The target was a halobacterial output domain-containing protein from Rhodobacterales, possibly a single domain of it. Its binding site ran along exposed strand edges and took in neighboring loops and a helical patch.

Target sequence: MRLEPTPEGGFVIDAQDLGPLLGVDAAQVPDLMREGHLTRRFERGEGEDLGRFRLTFRYGTVTVRLVLTADGTVIEQSRILGAVPS

Starting minibinder, 63 residues: PNRLKKDLDGVEGLTVAMLPFKMIKKGELKTFIAILPVPEGASEEEIRRVFEKLKEKFIKKHQ

Structure prediction before any mutation:
């Protein structure tokens, strides 16, 4: 999977790629962006991780982490079914 | 190389905006999500300006 990097230092992802990662249909993704239930974080690597980026999405009990190169190539992907509150 | 187990130490954390947009491609409506790292405290107007520029370039490249 590859995201499209932008000159502004960000990325573009197809909703058809993001939906399955979050366990939702692509059509639901825009609604998730408007809701307050999707946590998102963007990190730039330094030192040993220079030139790498990490996106973390958390929705419900699912946590998705993508590690990207500058050209948007996903070199690492994890999908963690997070802790169910007990 | 091994997968990072910890958070990326020394990583610059950024406020991020995620903004959906649509474009018609070959008669089909497709949805994309812009992921914009923005300066802390950036105004809504600044974010929209960067987003519109990003969207315009993306549509031009992929249409």
């Amino acid at each position: 999977m590859r995201l499209e990097p932008t000159p502004e230092g960000g990325f573009v992802i197809d909703a058809q790629d993001l939906g399955p990662l979050l366990g939702v249909d692509a059509a639901q993704v825009p609604d998730l962006m408007r809701e307050g239930h999707l946590t998102r974080r963007f990190e730039r690597g330094e030192g040993e991780d220079l030139g790498r980026f990490r996106l973390t999405f958390r929705y419900g009990t699912v946590t998705v982490r993508l590690v990207l190169t500058a050209d948007g190539t996903v070199i690492e992907q994890s999908r963690i079914l997070g802790a169910v509150p007990s | 190389p091994n997968r990072l187990k910890k958070d990326l130490d020394g990583v610059e954390g950024l406020t991020v905006a995620m903004l959906p947009f649509k474009m018609i491609k070959k008669g089909e409506l497709k949805t994309f999500i812009a992921i914009l790292p923005v300066p802390e405290g950036a105004s809504e107007e600044e974010i929209r300006r960067v987003f519109e520029k990003l969207k315009e370039k993306f549509i031009k490249k992929h249409q």

The binder's third strand paired with the backbone of target Phe11, Ile13 and Ala15, while its helix lay against target Glu4, Thr6 and Glu8. All structures and binding effects described here were computed, and however plausible, none was measured. Residues below belong to the binder unless assigned to the target, and the parent is the best design at each point.

## Design 1: L4D

L4D left predicted binding unchanged. Neither leucine nor aspartate made a lasting contact from this loop position, and the starting sequence remained the parent.

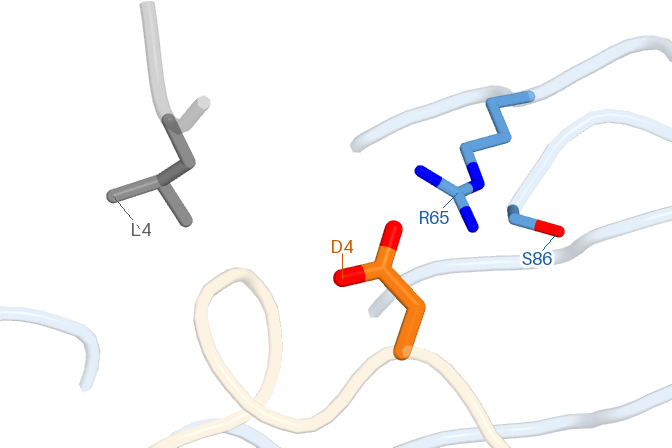
L4D near target Arg65 and Ser86, with the old side chain gray, the new one orange and target residues blue. These views use one predicted model apiece and draw its polar contacts as dashes; a bond that most other predictions lack is treated as absent in the text.

## Design 2: D9G

D9G was predicted to be tolerated but was not kept. Loop residue Asp9 had only grazed target Glu46, so removing its side chain probably cost little.

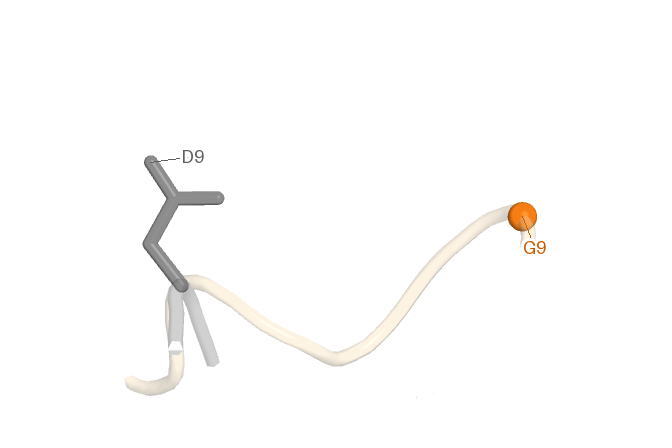
D9G, with no target residue near enough to draw.

## Design 3: L8Q

With L8Q, predicted affinity held level, and the parent stayed. Leu8, in a loop, had rested against target Gly45, Asp49 and Arg54, whereas glutamine found no steady partner. That packing apparently contributed little.

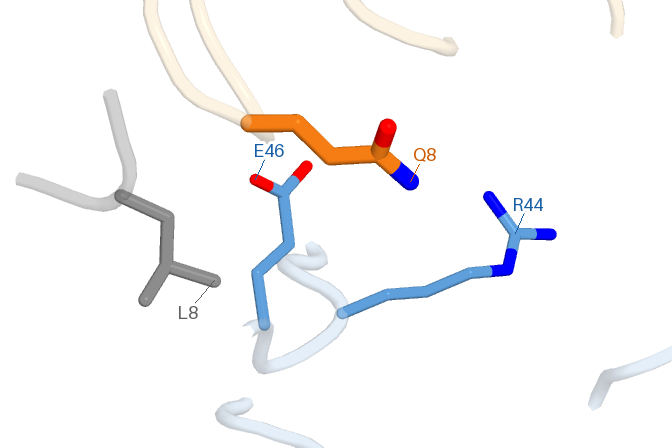
L8Q beside target Arg44 and Glu46.

## Design 4: D7Y/G10H/F58N

D7Y/G10H/F58N was a poorer predicted binder than the parent. Tyr7 gave up the first strand's salt bridge to target Arg54, and Asn58 lost the helix's packing against target Glu4 and Val12. These losses may have outweighed new backbone hydrogen bonds from His10 to target Glu46 and Asp49.

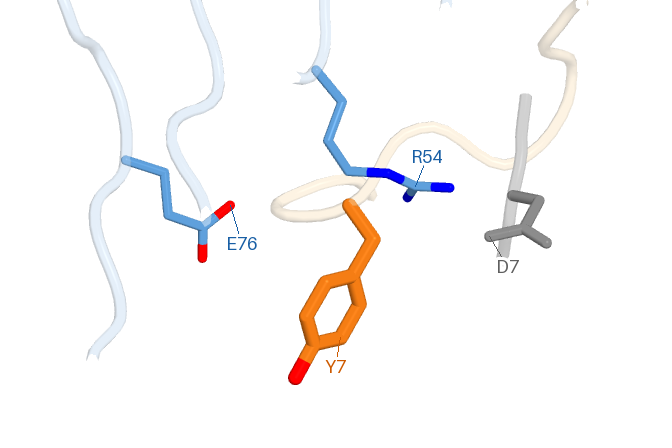
D7Y with target Arg54 and Glu76.

## Design 5: D7S/L14V/L54H

Predicted affinity fell with D7S/L14V/L54H. Ser7 traded its salt bridge for hydrogen bonds to target Glu46 and Asp49. On the second strand, the shorter Val14 no longer reached target Phe42, and helix position 54 switched from target Thr6 to Pro7. Lost hydrophobic packing was a possible cause.

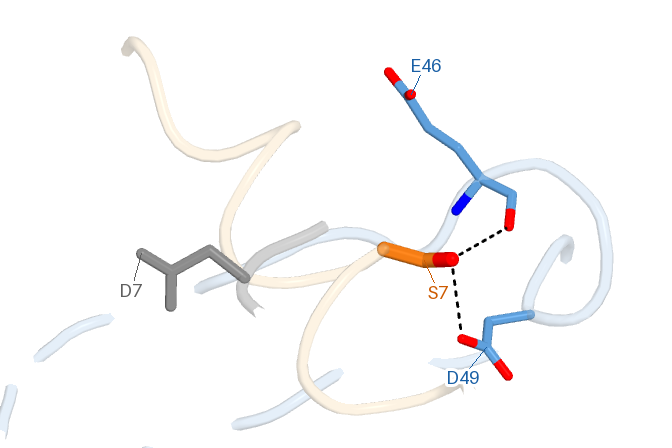
D7S with target Glu46 and Asp49.

## Design 6: R3P/V50T/L54I

R3P/V50T/L54I matched the parent by the score and was not retained. Loop position 3 remained unengaged. In the helix, Thr50 still met target Glu8, and Ile54 touched target Thr6 and now Glu8, suggesting that similarly sized side chains sufficed.

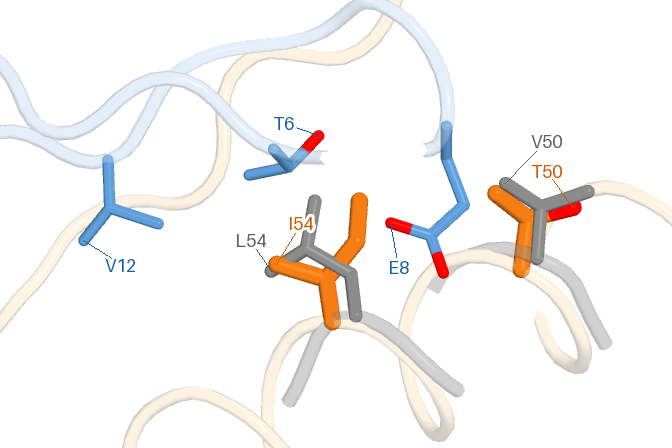
L54I and V50T with target Thr6, Glu8 and Val12.

## Design 7: E12R/I35Y/P37V

E12R/I35Y/P37V was predicted to be damaging. Reversing the charge at loop position 12 removed a salt bridge to target Arg44. On the third strand, Val37 lost touch with target Gly10, while Tyr35 added packing against target Phe11, Arg40 and Phe57. The larger ring either fitted poorly or could not offset the losses.

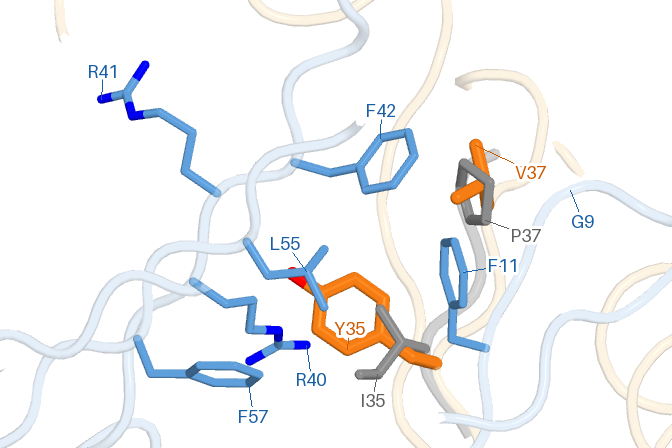
I35Y and P37V among target Gly9, Phe11, Arg40, Phe42, Leu55 and Phe57.

## Design 8: L4F

L4F improved predicted binding and gave the new parent. Where leucine had been unengaged, phenylalanine entered a pocket formed by target Glu43, Arg44, Gly45, Asp49, Arg52, Phe53, Arg54 and Val67. The pose shifted, with Leu8 leaving target Asp49 and Arg54 and Arg3 forming a salt bridge to target Asp49. A flat ring probably suited the space above the glycine and between the long arginine side chains.

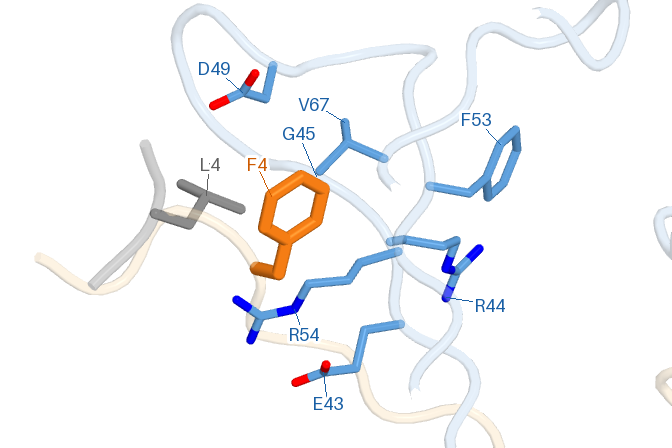
L4F with target Arg44, Gly45, Asp49, Phe53, Arg54 and Val67.

## Design 9: D7S

D7S alone made no difference to predicted affinity and was set aside. In the shifted pose, Asp7 had formed a salt bridge with target Arg41, which serine merely brushed. That ion pair therefore seemed dispensable.

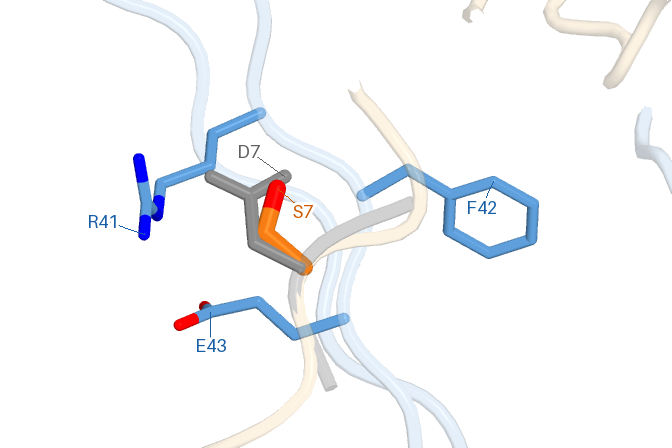
D7S near target Arg41, Phe42 and Glu43.

## Design 10: K5W/K57R

Predicted affinity rose with K5W/K57R, and both mutations were carried forward. Lys5, on the first strand, had bonded to the backbone of target Arg44. Trp5 instead took over the pocket from Phe4, which moved to pair with the backbone of target Glu46. In the helix, Arg57 reached target Pro7 and formed a salt bridge with target Glu8, contacts the lysine had lacked. Fuller occupation of the pocket, the new ion pair or both could have accounted for the gain.

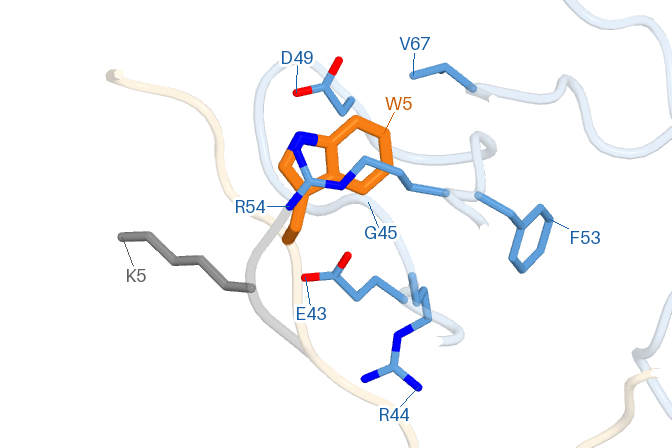
K5W with target Arg44, Gly45, Asp49, Phe53, Arg54 and Val67.

## Design 11: M18L/I33V/R57Y

M18L/I33V/R57Y sharply reduced predicted binding. On the third strand, Val33 kept its backbone hydrogen bond but, one carbon smaller, no longer packed against target Ile13 and Val29. Tyr57 lost the salt bridge to target Glu8, while second-strand Leu18 retained its neighbors and added target Leu38. An underfilled hydrophobic site and the missing charge were plausible causes, though neither was isolated.

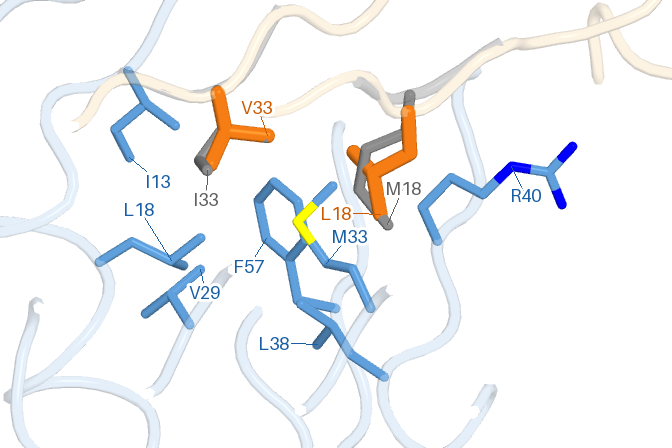
I33V and M18L with target Ile13, Val29, Met33, Leu38 and Arg40.

## Design 12: E12L/F58L

E12L/F58L was inferior to the parent by the score. Position 12 only skimmed target Arg44 before and after, whereas Leu58 kept target Glu4 but lost target Val12. Together with design 4, this suggested that the helix benefited from phenylalanine's reach.

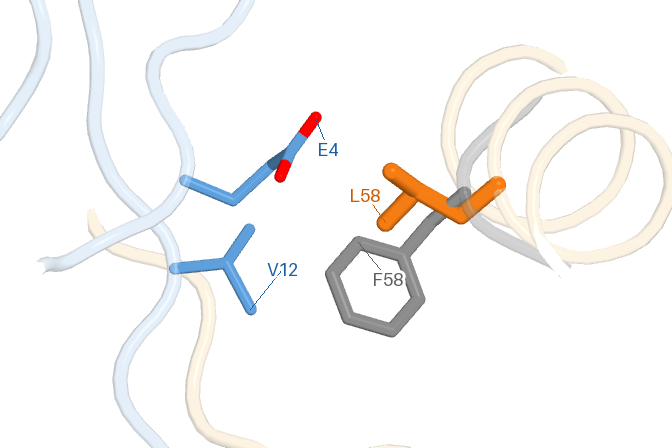
F58L with target Glu4 and Val12.

## Design 13: I33M/L36Y

Predicted binding was unchanged by I33M/L36Y, so the parent stood. Flexible Met33 preserved isoleucine's contacts and also reached target Leu18. Farther along the strand, Tyr36 gave up packing against target Glu8, with no evident net cost.

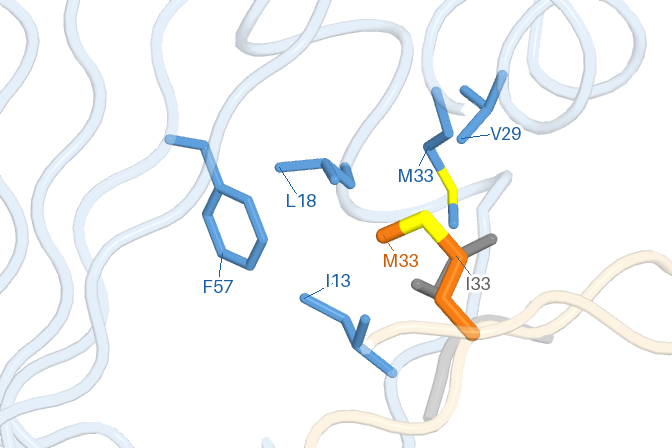
I33M among target Ile13, Leu18, Val29, Met33 and Phe57.

## Design 14: D7S/I33Y

D7S/I33Y gave a poorer predicted binder. Ser7 again lost the salt bridge to target Arg41, but had been tolerated alone, making Tyr33 the likelier cause. Its ring lay against target Ala15 instead of Ile13, and Pro20 parted from target Pro30 and Met33, as though the site were overfilled.

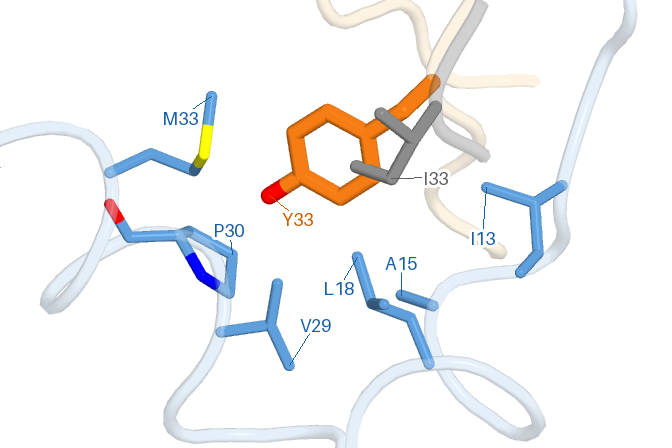
I33Y with target Ile13, Ala15, Val29, Pro30 and Met33.

## Design 15: K6S/D7P

K6S/D7P was predicted to be tolerated, without displacing the parent. Ser6 replaced a salt bridge to target Glu46 with a hydrogen bond and removed a positive charge near target Arg44. Pro7 lost the ion pair with target Arg41. The surviving backbone bond from position 6 to target Arg44 perhaps mattered more than either side chain.

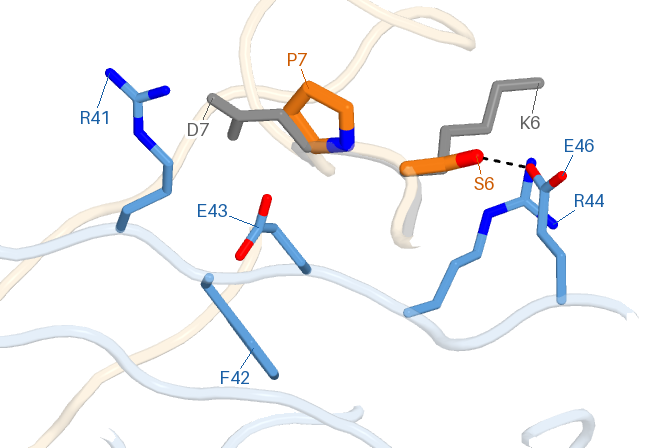
K6S and D7P along target Arg41, Phe42, Glu43, Arg44 and Glu46.

## Design 16: F4L/D7S/L36F

F4L/D7S/L36F was predicted to be advantageous and became the parent. With Trp5 in the pocket, Leu4 held target Glu46 just as phenylalanine had. Ser7 relinquished its salt bridge and Phe36 left target Glu8, while Asp9 gained a salt bridge to target Arg40 and Pro37 met target Glu8. These exchanges did not clearly explain the improvement.

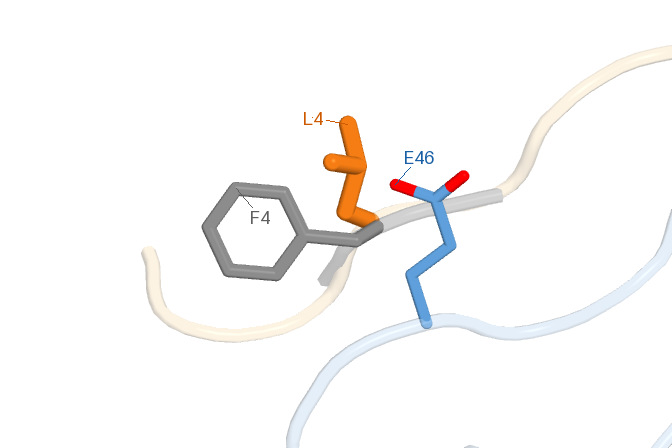
F4L beside target Glu46.

## Design 17: W5F/I33F

With W5F/I33F, predicted affinity fell. Phe5 touched the same pocket residues as tryptophan, though with a smaller ring. Phe33 exchanged packing on target Ile13 for target Ala15 and Pro30, resembling the earlier tyrosine. Either mutation could have been responsible.

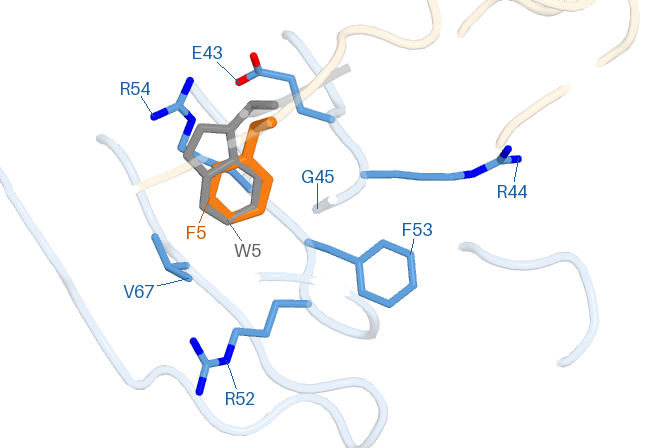
W5F with target Arg44, Gly45, Arg52, Phe53, Arg54 and Val67.

## Design 18: V16F/I33F

V16F/I33F reduced predicted binding. On the second strand, Phe16 added contact with target Arg41 but lost valine's backbone hydrogen bond to target Arg40. Phe33 again failed to pack against target Ile13, and Asp9 lost its salt bridge. The added bulk may have disturbed the fit.

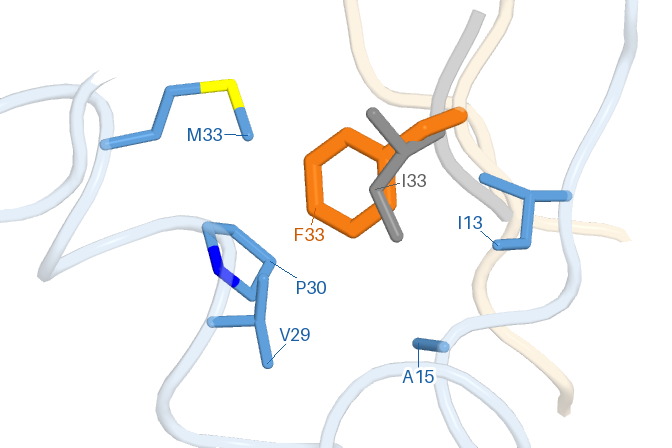
I33F with target Ile13, Ala15, Val29, Pro30 and Met33.

## Design 19: V16Y/I33F/L54I

V16Y/I33F/L54I was inferior by the score. Tyr16 hydrogen-bonded to the backbone of target Arg40, and Ile54 kept leucine's contacts, but Asp9's salt bridge and position 33's packing on target Ile13 disappeared. Every design with a ring at 33 had fared worse than its parent, which implicated that position, although it was never mutated alone.

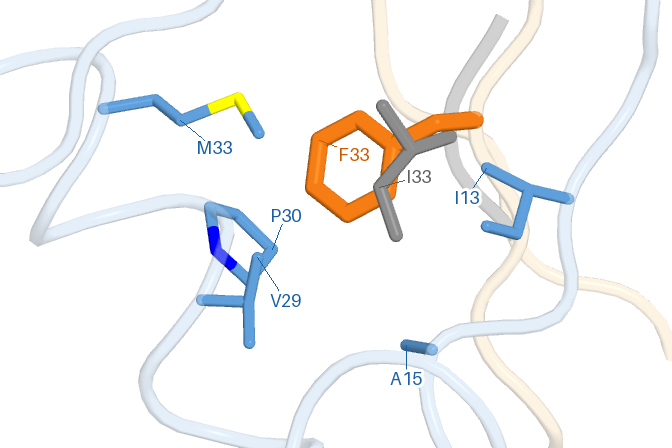
I33F amid target Ile13, Ala15, Val29, Pro30 and Met33.

## What the predictions favored

Design 16 was the best overall and a far better predicted binder than the start, from which it differed by K5W/D7S/L36F/K57R.

Final sequence: PNRLWKSLDGVEGLTVAMLPFKMIKKGELKTFIAIFPVPEGASEEEIRRVFEKLKERFIKKHQ

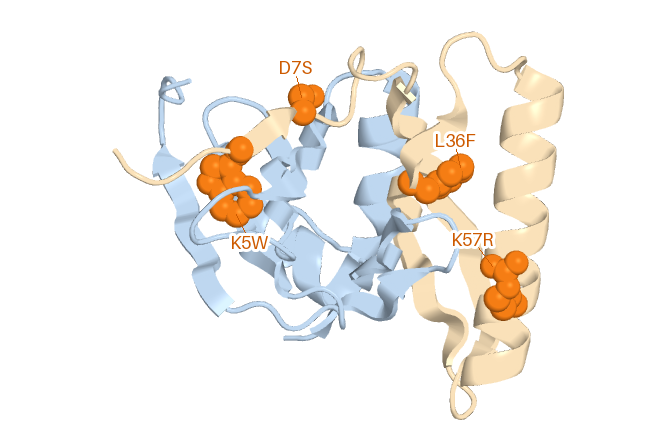
The final complex, with the target pale blue, the binder pale orange and side chains differing from the start as orange spheres.

The predictions favored a binder that paired its backbone with two target strands and placed an aromatic ring in the pocket around target Gly45, Arg54 and Val67. Tryptophan at position 5 filled that role in the best design, where leucine sufficed at 4. Position 33 was best served by isoleucine or methionine, both of which reached target Ile13, Val29 and Met33. Val16 and Ile35 supplied further nonpolar packing, and the favored helix presented Phe58 to target Val12 and Arg57 to target Glu8, although these preferences rested on combined mutations.

Salt bridges from positions 6 and 7 appeared optional. The predictions argued against valine or an aromatic ring at 33 and, more tentatively, against rings at 16 and 35, a smaller side chain at 58 and loss of the positive charge at 57.